# Side-chain changes in a helical minibinder against a bacterial Trp-rich protein

The starting design was an 88-residue minibinder that laid two helices against a bacterial Trp-rich protein of the TIGR02450 family. Nothing was measured in the laboratory: all structures and effects on binding are a model's predictions.

Target sequence: MDYKKIINSKWTAVNVKNREKHFLVVEKIKKNDPHGILVDYLQIEAVLTKNIYQIPMEQIKDKSKWIVGWKRD

Starting design: SIEELDRQIDVIDAEHNATRRKMMAAADIADRLGRALKREPGNEEIREAFEATMTRVEILELKISKLIEELKKLYIALYAAEEAAANQ

Here is the predicted structure of the unmutated complex.
């Protein structure tokens, strides 16, 4: 997915924690990973709680953690 | 009702997905026009097409944002309805 097109994309967490199942990508940022390499991170917002988290952009491609869209089952 | 919310969500989700596909297609066209314009900076025909396509991308992005806000409201209502049903 083109990084410019990932903002406002919808995602479902495969493993739901803290009742946070549905997420929205609200921003893309660059930051250093633990090895000092500049990589893309996503700011994601949980729909229910409005909490915002940062994840490496590559994590959203991991189908064991993320499903495209807001799934209701 | 949960059933009514599910139907409303299906409609808005479909509209969001369709609008997002249109935006992505327009953005791809704008990208190609932008590269062509860099090769021919004085080409008025390319500039006009690029500007028109960028305007379409912006309009579609605004519609996407409105659809997302509507979906958030529906999903929050769905969470509340599901919680109420579980507490009966």
């Amino acid at each position: 997915m083109d990084y410019k097109k990932i903002i406002n994309s919808k995602w479902t967490a495969v493993n739901v924690k803290n009742r946070e199942k549905h997420f929205l990508v609200v921003e893309k940022i660059k930051k250093n990973d633990p090895h000092g390499i500049l990589v893309d991170y996503l700011q994601i917002e949980a729909v229910l709680t409005k909490n915002i988290y940062q994840i490496p952009m590559e994590q959203i491609k991991d189908k064991s953690k993320w499903i495209v869209g807001w799934k209701r089952d | 009702s949960i059933e009514e919310l599910d139907r409303q969500i299906d409609v808005i989700d479909a509209e969001h997905n369709a609008t997002r596909r249109k935006m992505m297609a327009a953005a791809d066209i704008a990208d190609r026009l932008g590269r062509a314009l860099k090769r021919e900076p004085g080409n008025e025909e390319i500039r006009e097409a690029f500007e028109a396509t960028m305007t379409r991308v912006e309009i579609l992005e605004l519609k996407i944002s409105k659809l997302i806000e509507e979906l958030k409201k529906l999903y929050i209502a769905l969470y509340a309805a599901e919680e109420a049903a579980a507490n009966q």

Helix 1 made mostly polar contacts. Its D6, I9 and D10 gathered around target R72, while D13, H16 and N17 engaged target K10, and R20 and M24 reached the target's N-terminal segment. Helix 2 was more hydrophobic, setting I64, I68, L71, Y75 and Y79 against a surface formed by target N8, L24, W70, H22 and L48. Each variant was compared with the working design, the best one up to that point.

## The W70 surface and the residues around R72

The variant M24E/I68L/L71V ranked far lower than the starting design. Binder M24 had rested against target K5, and glutamate lost that contact. On helix 2, L68 still met target N8 and L24, and V71 still met target W70. Valine is shorter than leucine and less suited to a helix, so it may have covered the tryptophan less well, although its effect was not isolated.

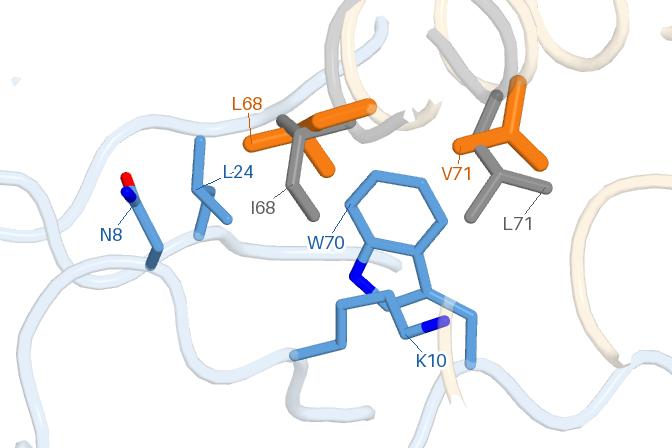
I68L and L71V beside target N8, K10, L24 and W70, with old side chains in gray, new ones in orange and target residues in blue. Only one of the repeated predictions is pictured each time, with dashes for its possible hydrogen bonds; the text follows the consensus of the predictions, so the two can differ.

With D6N/R20M/I29E, computed binding stayed about level, and the starting design was kept. Binder N6 retained the backbone hydrogen bond to target R72 and replaced the salt bridge with a neutral hydrogen bond. Binder R20 had donated hydrogen bonds to the backbone of target K5 and I7, a stretch that methionine only grazed. Binder position 29 lay outside the interface. Neither lost interaction appeared essential in this combination.

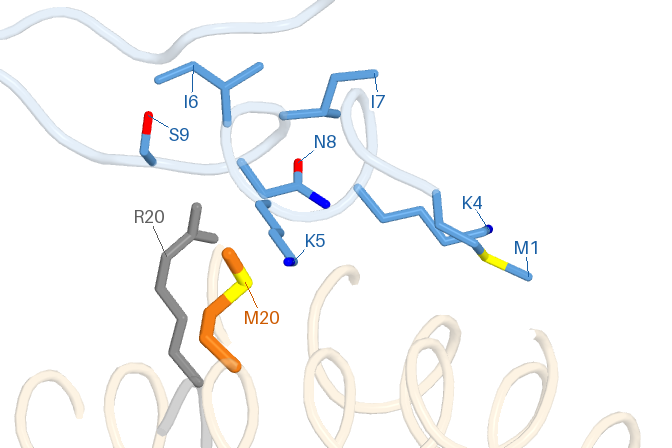
R20M alongside target M1 and the stretch from K4 to S9.

D10E/I12T was predicted to diminish binding. Binder D10 had formed a salt bridge with target R72, but glutamate found no stable partner despite carrying the same charge. That arginine also left binder I9 and leaned on D6. Since binder position 12 made no lasting contact either way, the longer acid may have fitted poorly, or threonine may have weakened the helix.

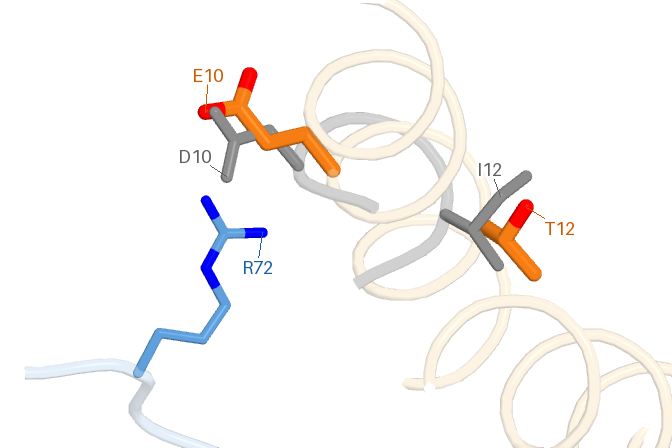
D10E and I12T with target R72.

Computed binding fell sharply for L71V/I76E. Binder I76 had only brushed target V47 and K50, and glutamate gained a salt bridge to the lysine. However, target K50 now lay near the like charge of binder K72, and binder D6 lost its backbone hydrogen bond to target R72. Binder V71 again touched target W70, yet its presence in another large loss suggested that it was a poor substitute for leucine.

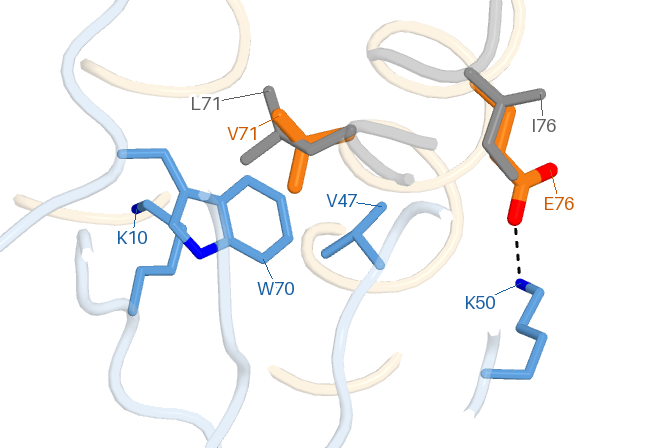
L71V and I76E with target K10, V47, K50 and W70.

I9R/R20P ranked far below the working design. Binder I9 had offered target R72 a nonpolar surface, whereas arginine put a positive charge beside it, and the neighboring D10 salt bridge and D6 backbone hydrogen bond disappeared. Proline at binder position 20 lost the contacts with target K5, I7 and S9, and it also lacks the amide hydrogen that a helix needs. Either change could have been damaging.

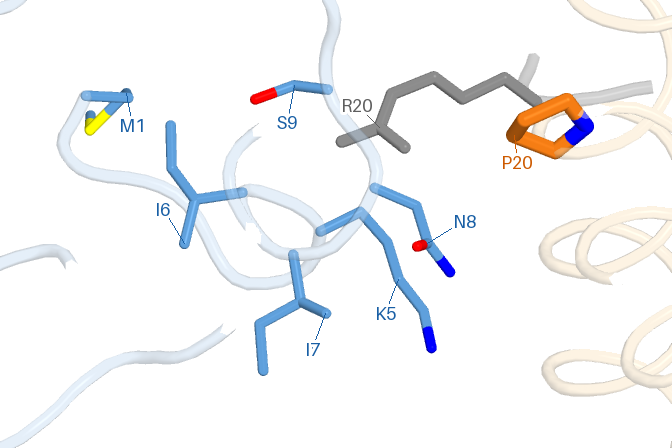
R20P near target M1, K5, I7, N8 and S9.

## The tyrosines facing H22

For M24E/I68L/Y75V, computed binding went down. Binder Y75 had fitted among target H22, W70 and R72 and hydrogen-bonded to the backbone of W70. Valine touched target V47 and W70 but had neither the ring's reach nor its hydroxyl. Binder E24 stayed against target K5 this time and L68 kept its partners, making the missing tyrosine the most visible explanation.

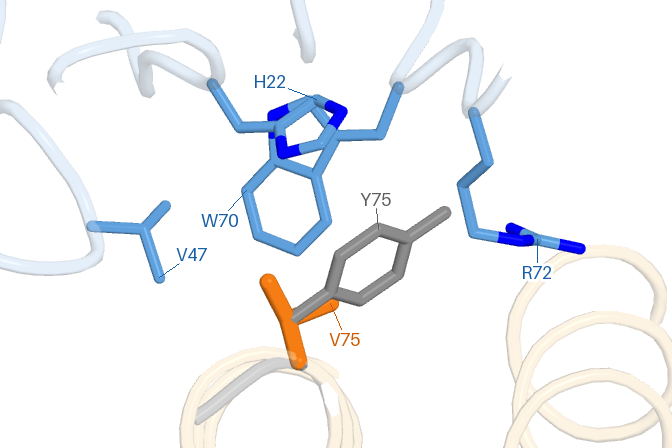
Y75V among target H22, V47, W70 and R72.

M24R/Y79E left the ranking essentially unchanged and was not adopted. Binder Y79 had lain against target H22 and L48, with a hydrogen bond to the histidine. Glutamate gave up H22, kept L48 and formed a salt bridge with target R19. Binder R24 rested on target K5 as methionine had, and binder I76 settled against target V47, so gains may have offset losses.

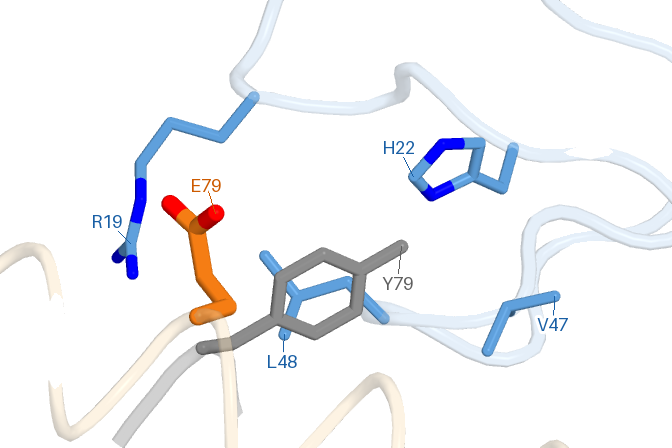
Y79E with target R19, H22, V47 and L48.

## The target's N-terminus and the N8–K10 strand

A27V/E58D was predicted to boost binding and became the working design. Binder A27 had made no lasting contact, but valine reached target M1, K4 and K5. Lysines have long hydrocarbon stems that, along with methionine, can accommodate a small hydrophobic group. Binder V57 also came against target K4, which D58 merely skimmed. The added packing pointed to valine as the likelier contributor, although the changes were not tested separately.

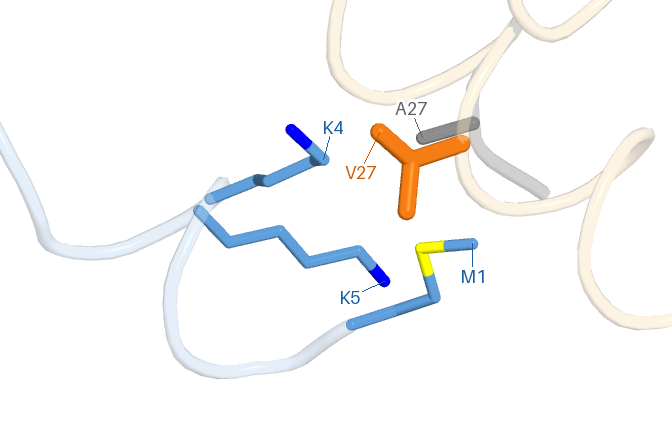
A27V beside target M1, K4 and K5.

N17E/A30Q/L78I ranked lower than this new working design. Binder E17 turned a hydrogen bond with target K10 into a salt bridge, and Q30 lost alanine's faint contact with target M1. Meanwhile, binder I78 scarcely reached target R72, against which leucine had sat. That arginine also lost its contact with binder I9, its salt bridge to D10 and its backbone hydrogen bond with D6, which plausibly outweighed the new charge pair.

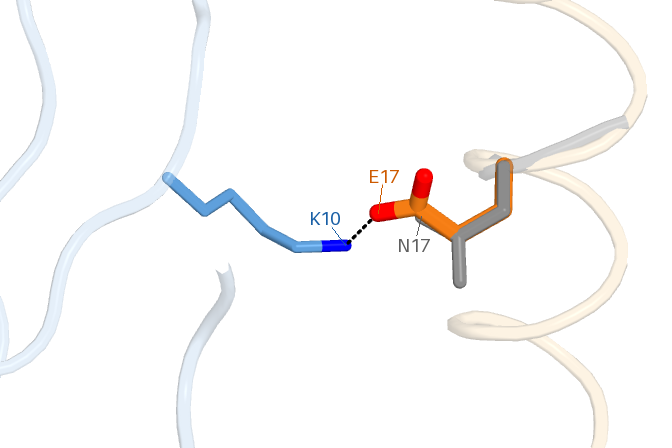
N17E with target K10.

M54Y/I64L/E83K lowered computed binding. Binder M54 had nestled against target M1, whereas tyrosine only brushed K4, and leucine at binder position 64 lost isoleucine's contact with target N8. Binder E83 had paired with target R19, so lysine replaced an attraction with a likely repulsion. Binder V27 also parted from target K5. Each change removed something, and their shares of the loss could not be separated.

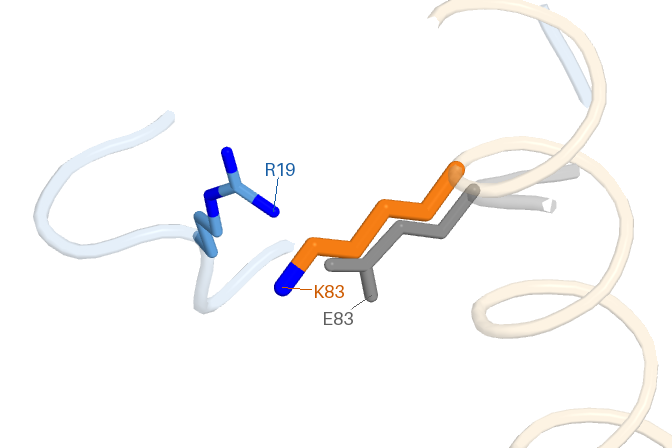
E83K with target R19.

Computed binding went up with H16Q/I68V/E69R, and all three changes were carried forward. Binder Q16 preserved histidine's hydrogen bond to target K10 and added one to the backbone of N8. Binder I68 had by now been touching target N8, K10 and L24; the smaller valine kept only L24, while binder L71 picked up K10. Binder position 69 had no stable partner before or after. A better fit along the target strand was a reasonable inference, but no single change could be credited.

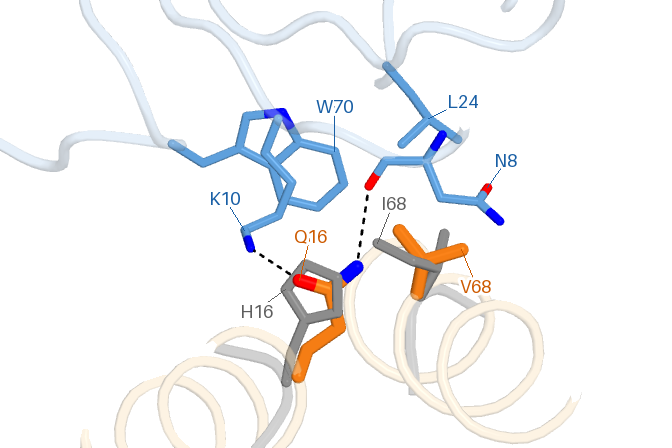
I68V and H16Q with target N8, K10, L24 and W70.

## The aromatic patch and the N-terminal edge

A30G/L71Q/L78Y was predicted to diminish binding greatly. Binder Q71 stayed against target W70 and hydrogen-bonded to K10, but it placed a polar amide where leucine had given both a nonpolar surface. Binder Y78 kept the contact with target R72, and G30, a poor helix former, made none. Some polar contacts appeared elsewhere, while hydrogen bonds from binder D6, Q16 and N17 were lost. Together with the valine variants, this suggested a preference for leucine at position 71.

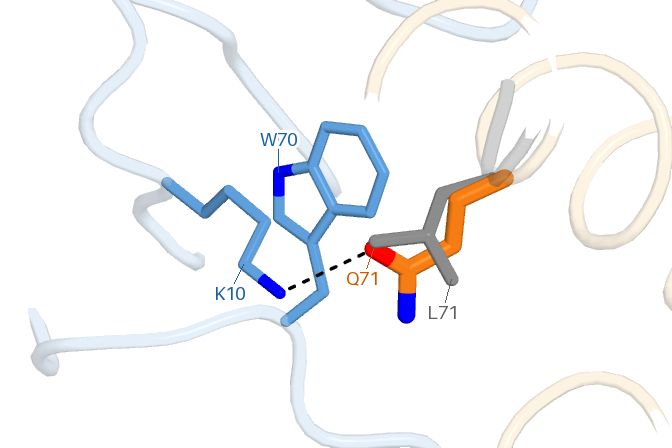
L71Q beside target K10 and W70.

The variant I9L/R20E/D31K ranked much lower. Binder L9 no longer reached target R72, and E20 lost arginine's hold on target S9 and the K5 backbone, to whose carbonyl a carboxylate cannot donate a hydrogen bond. Binder D6 and N17 lost hydrogen bonds as well. D31K removed a like-charge pairing with target D2, but any benefit was evidently too small to compensate.

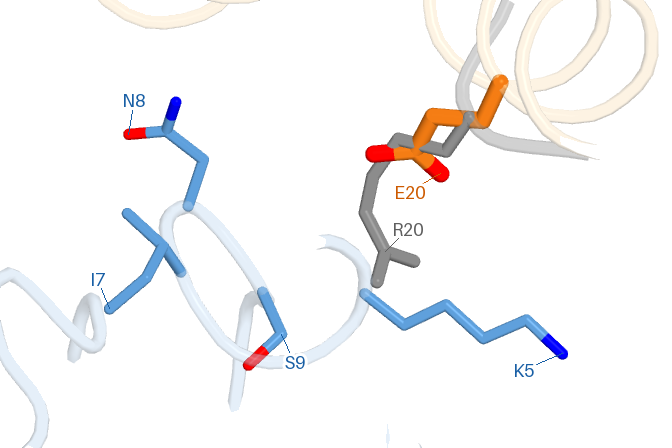
R20E near target K5, I7, N8 and S9.

With M54N/Y75K, computed binding dropped steeply. The binder adopted a different pose, in which N54 had left target M1 and lay loosely near R72. Binder K75 retained none of the tyrosine's contacts with target H22, W70 and R72. As with Y75V, the result was consistent with the ring acting as an anchor, although losing the methionine may also have mattered.

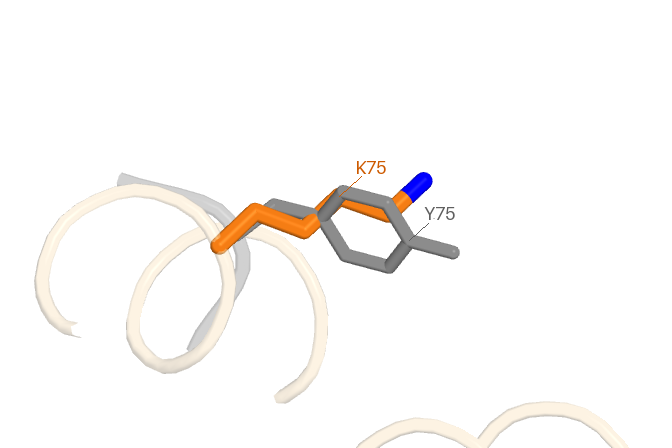
Y75K, with the old binder laid onto the new pose and no target residue close enough to be drawn.

M23E/V27D ranked below the working design. Binder M23 had lain against target K4, and V27 against M1, K4 and K5. Both new acids converged on target K5 and formed salt bridges, leaving their other partners. Hydrogen bonds from binder Q16, N17 and R20 to target N8, K10 and K5, respectively, also disappeared. Despite its positive charge, this patch seemed better served by broad nonpolar contact at these positions.

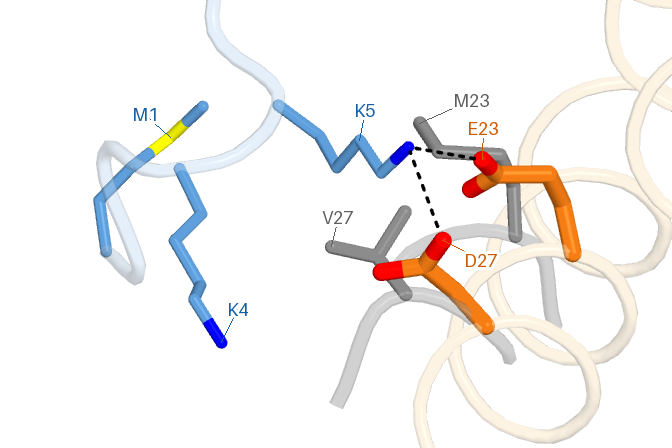
V27D and M23E with target M1, K4 and K5.

Q16H/R20M/M54V made little difference to predicted binding, and the working design was retained. Binder H16 hydrogen-bonded to target K10 and the N8 backbone, showing that the latter bond did not require glutamine. Binder M20 lost the bond to the target K5 backbone but stayed against S9, while V54 only just reached target M1. At target N8, binder V68 gained a contact and S65 lost a hydrogen bond.

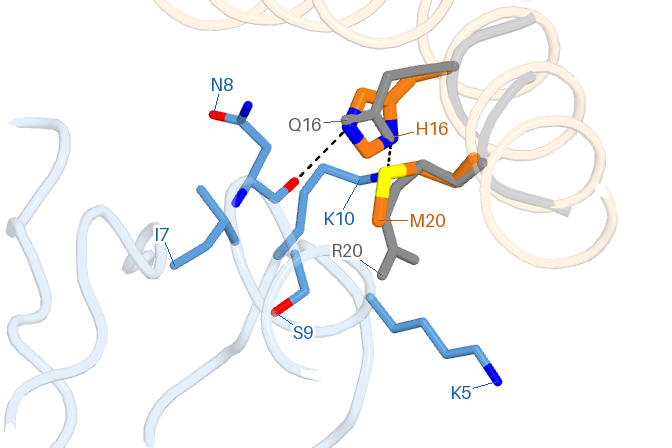
R20M and Q16H along target K5, I7, N8, S9 and K10.

## The interface as a whole

The best design overall combined A27V/E58D with H16Q/I68V/E69R. It ranked far higher than the starting design, and its interface was predicted with confidence.

Final design: SIEELDRQIDVIDAEQNATRRKMMAAVDIADRLGRALKREPGNEEIREAFEATMTRVDILELKISKLVRELKKLYIALYAAEEAAANQ

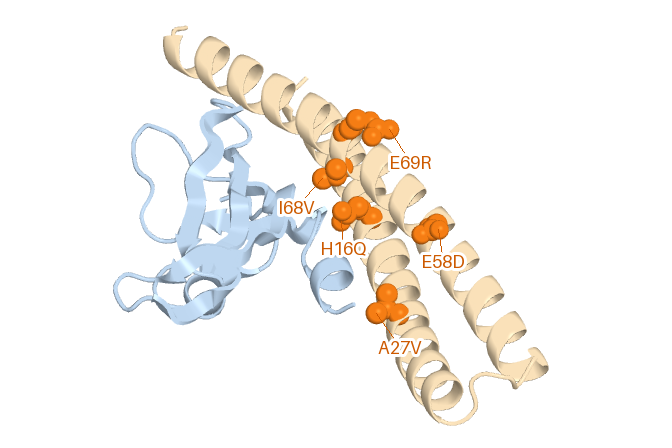
The whole final complex, with the target in pale blue, the binder in pale orange and side chains that differ from the start as orange spheres.

Because every variant combined changes, preferences at single positions remained inferences. On helix 2, the predictions favored leucine at 71 and tyrosine at 75 against target W70, with valine at 68 on target L24. Around target R72, they favored the short acid of binder D10 together with nonpolar I9 and L78. Along the target's N8–K10 strand, the favored design had polar partners in D13, N17 and a glutamine at 16, where histidine was also tolerated. At the target's N-terminus, the predictions favored hydrophobic cover from binder M23, V27 and M54, flanked by salt bridges from D28 and E61.

The predictions tolerated asparagine at binder position 6, methionine at 20 and glutamate at 79. They disfavored variants that shortened L71 or made it polar, removed the ring of Y75, replaced I9, lengthened D10, put proline or glutamate at 20, made 23 and 27 acidic, or set a lysine beside target R19. A new salt bridge did not raise computed binding when existing packing or hydrogen bonds were lost along with it.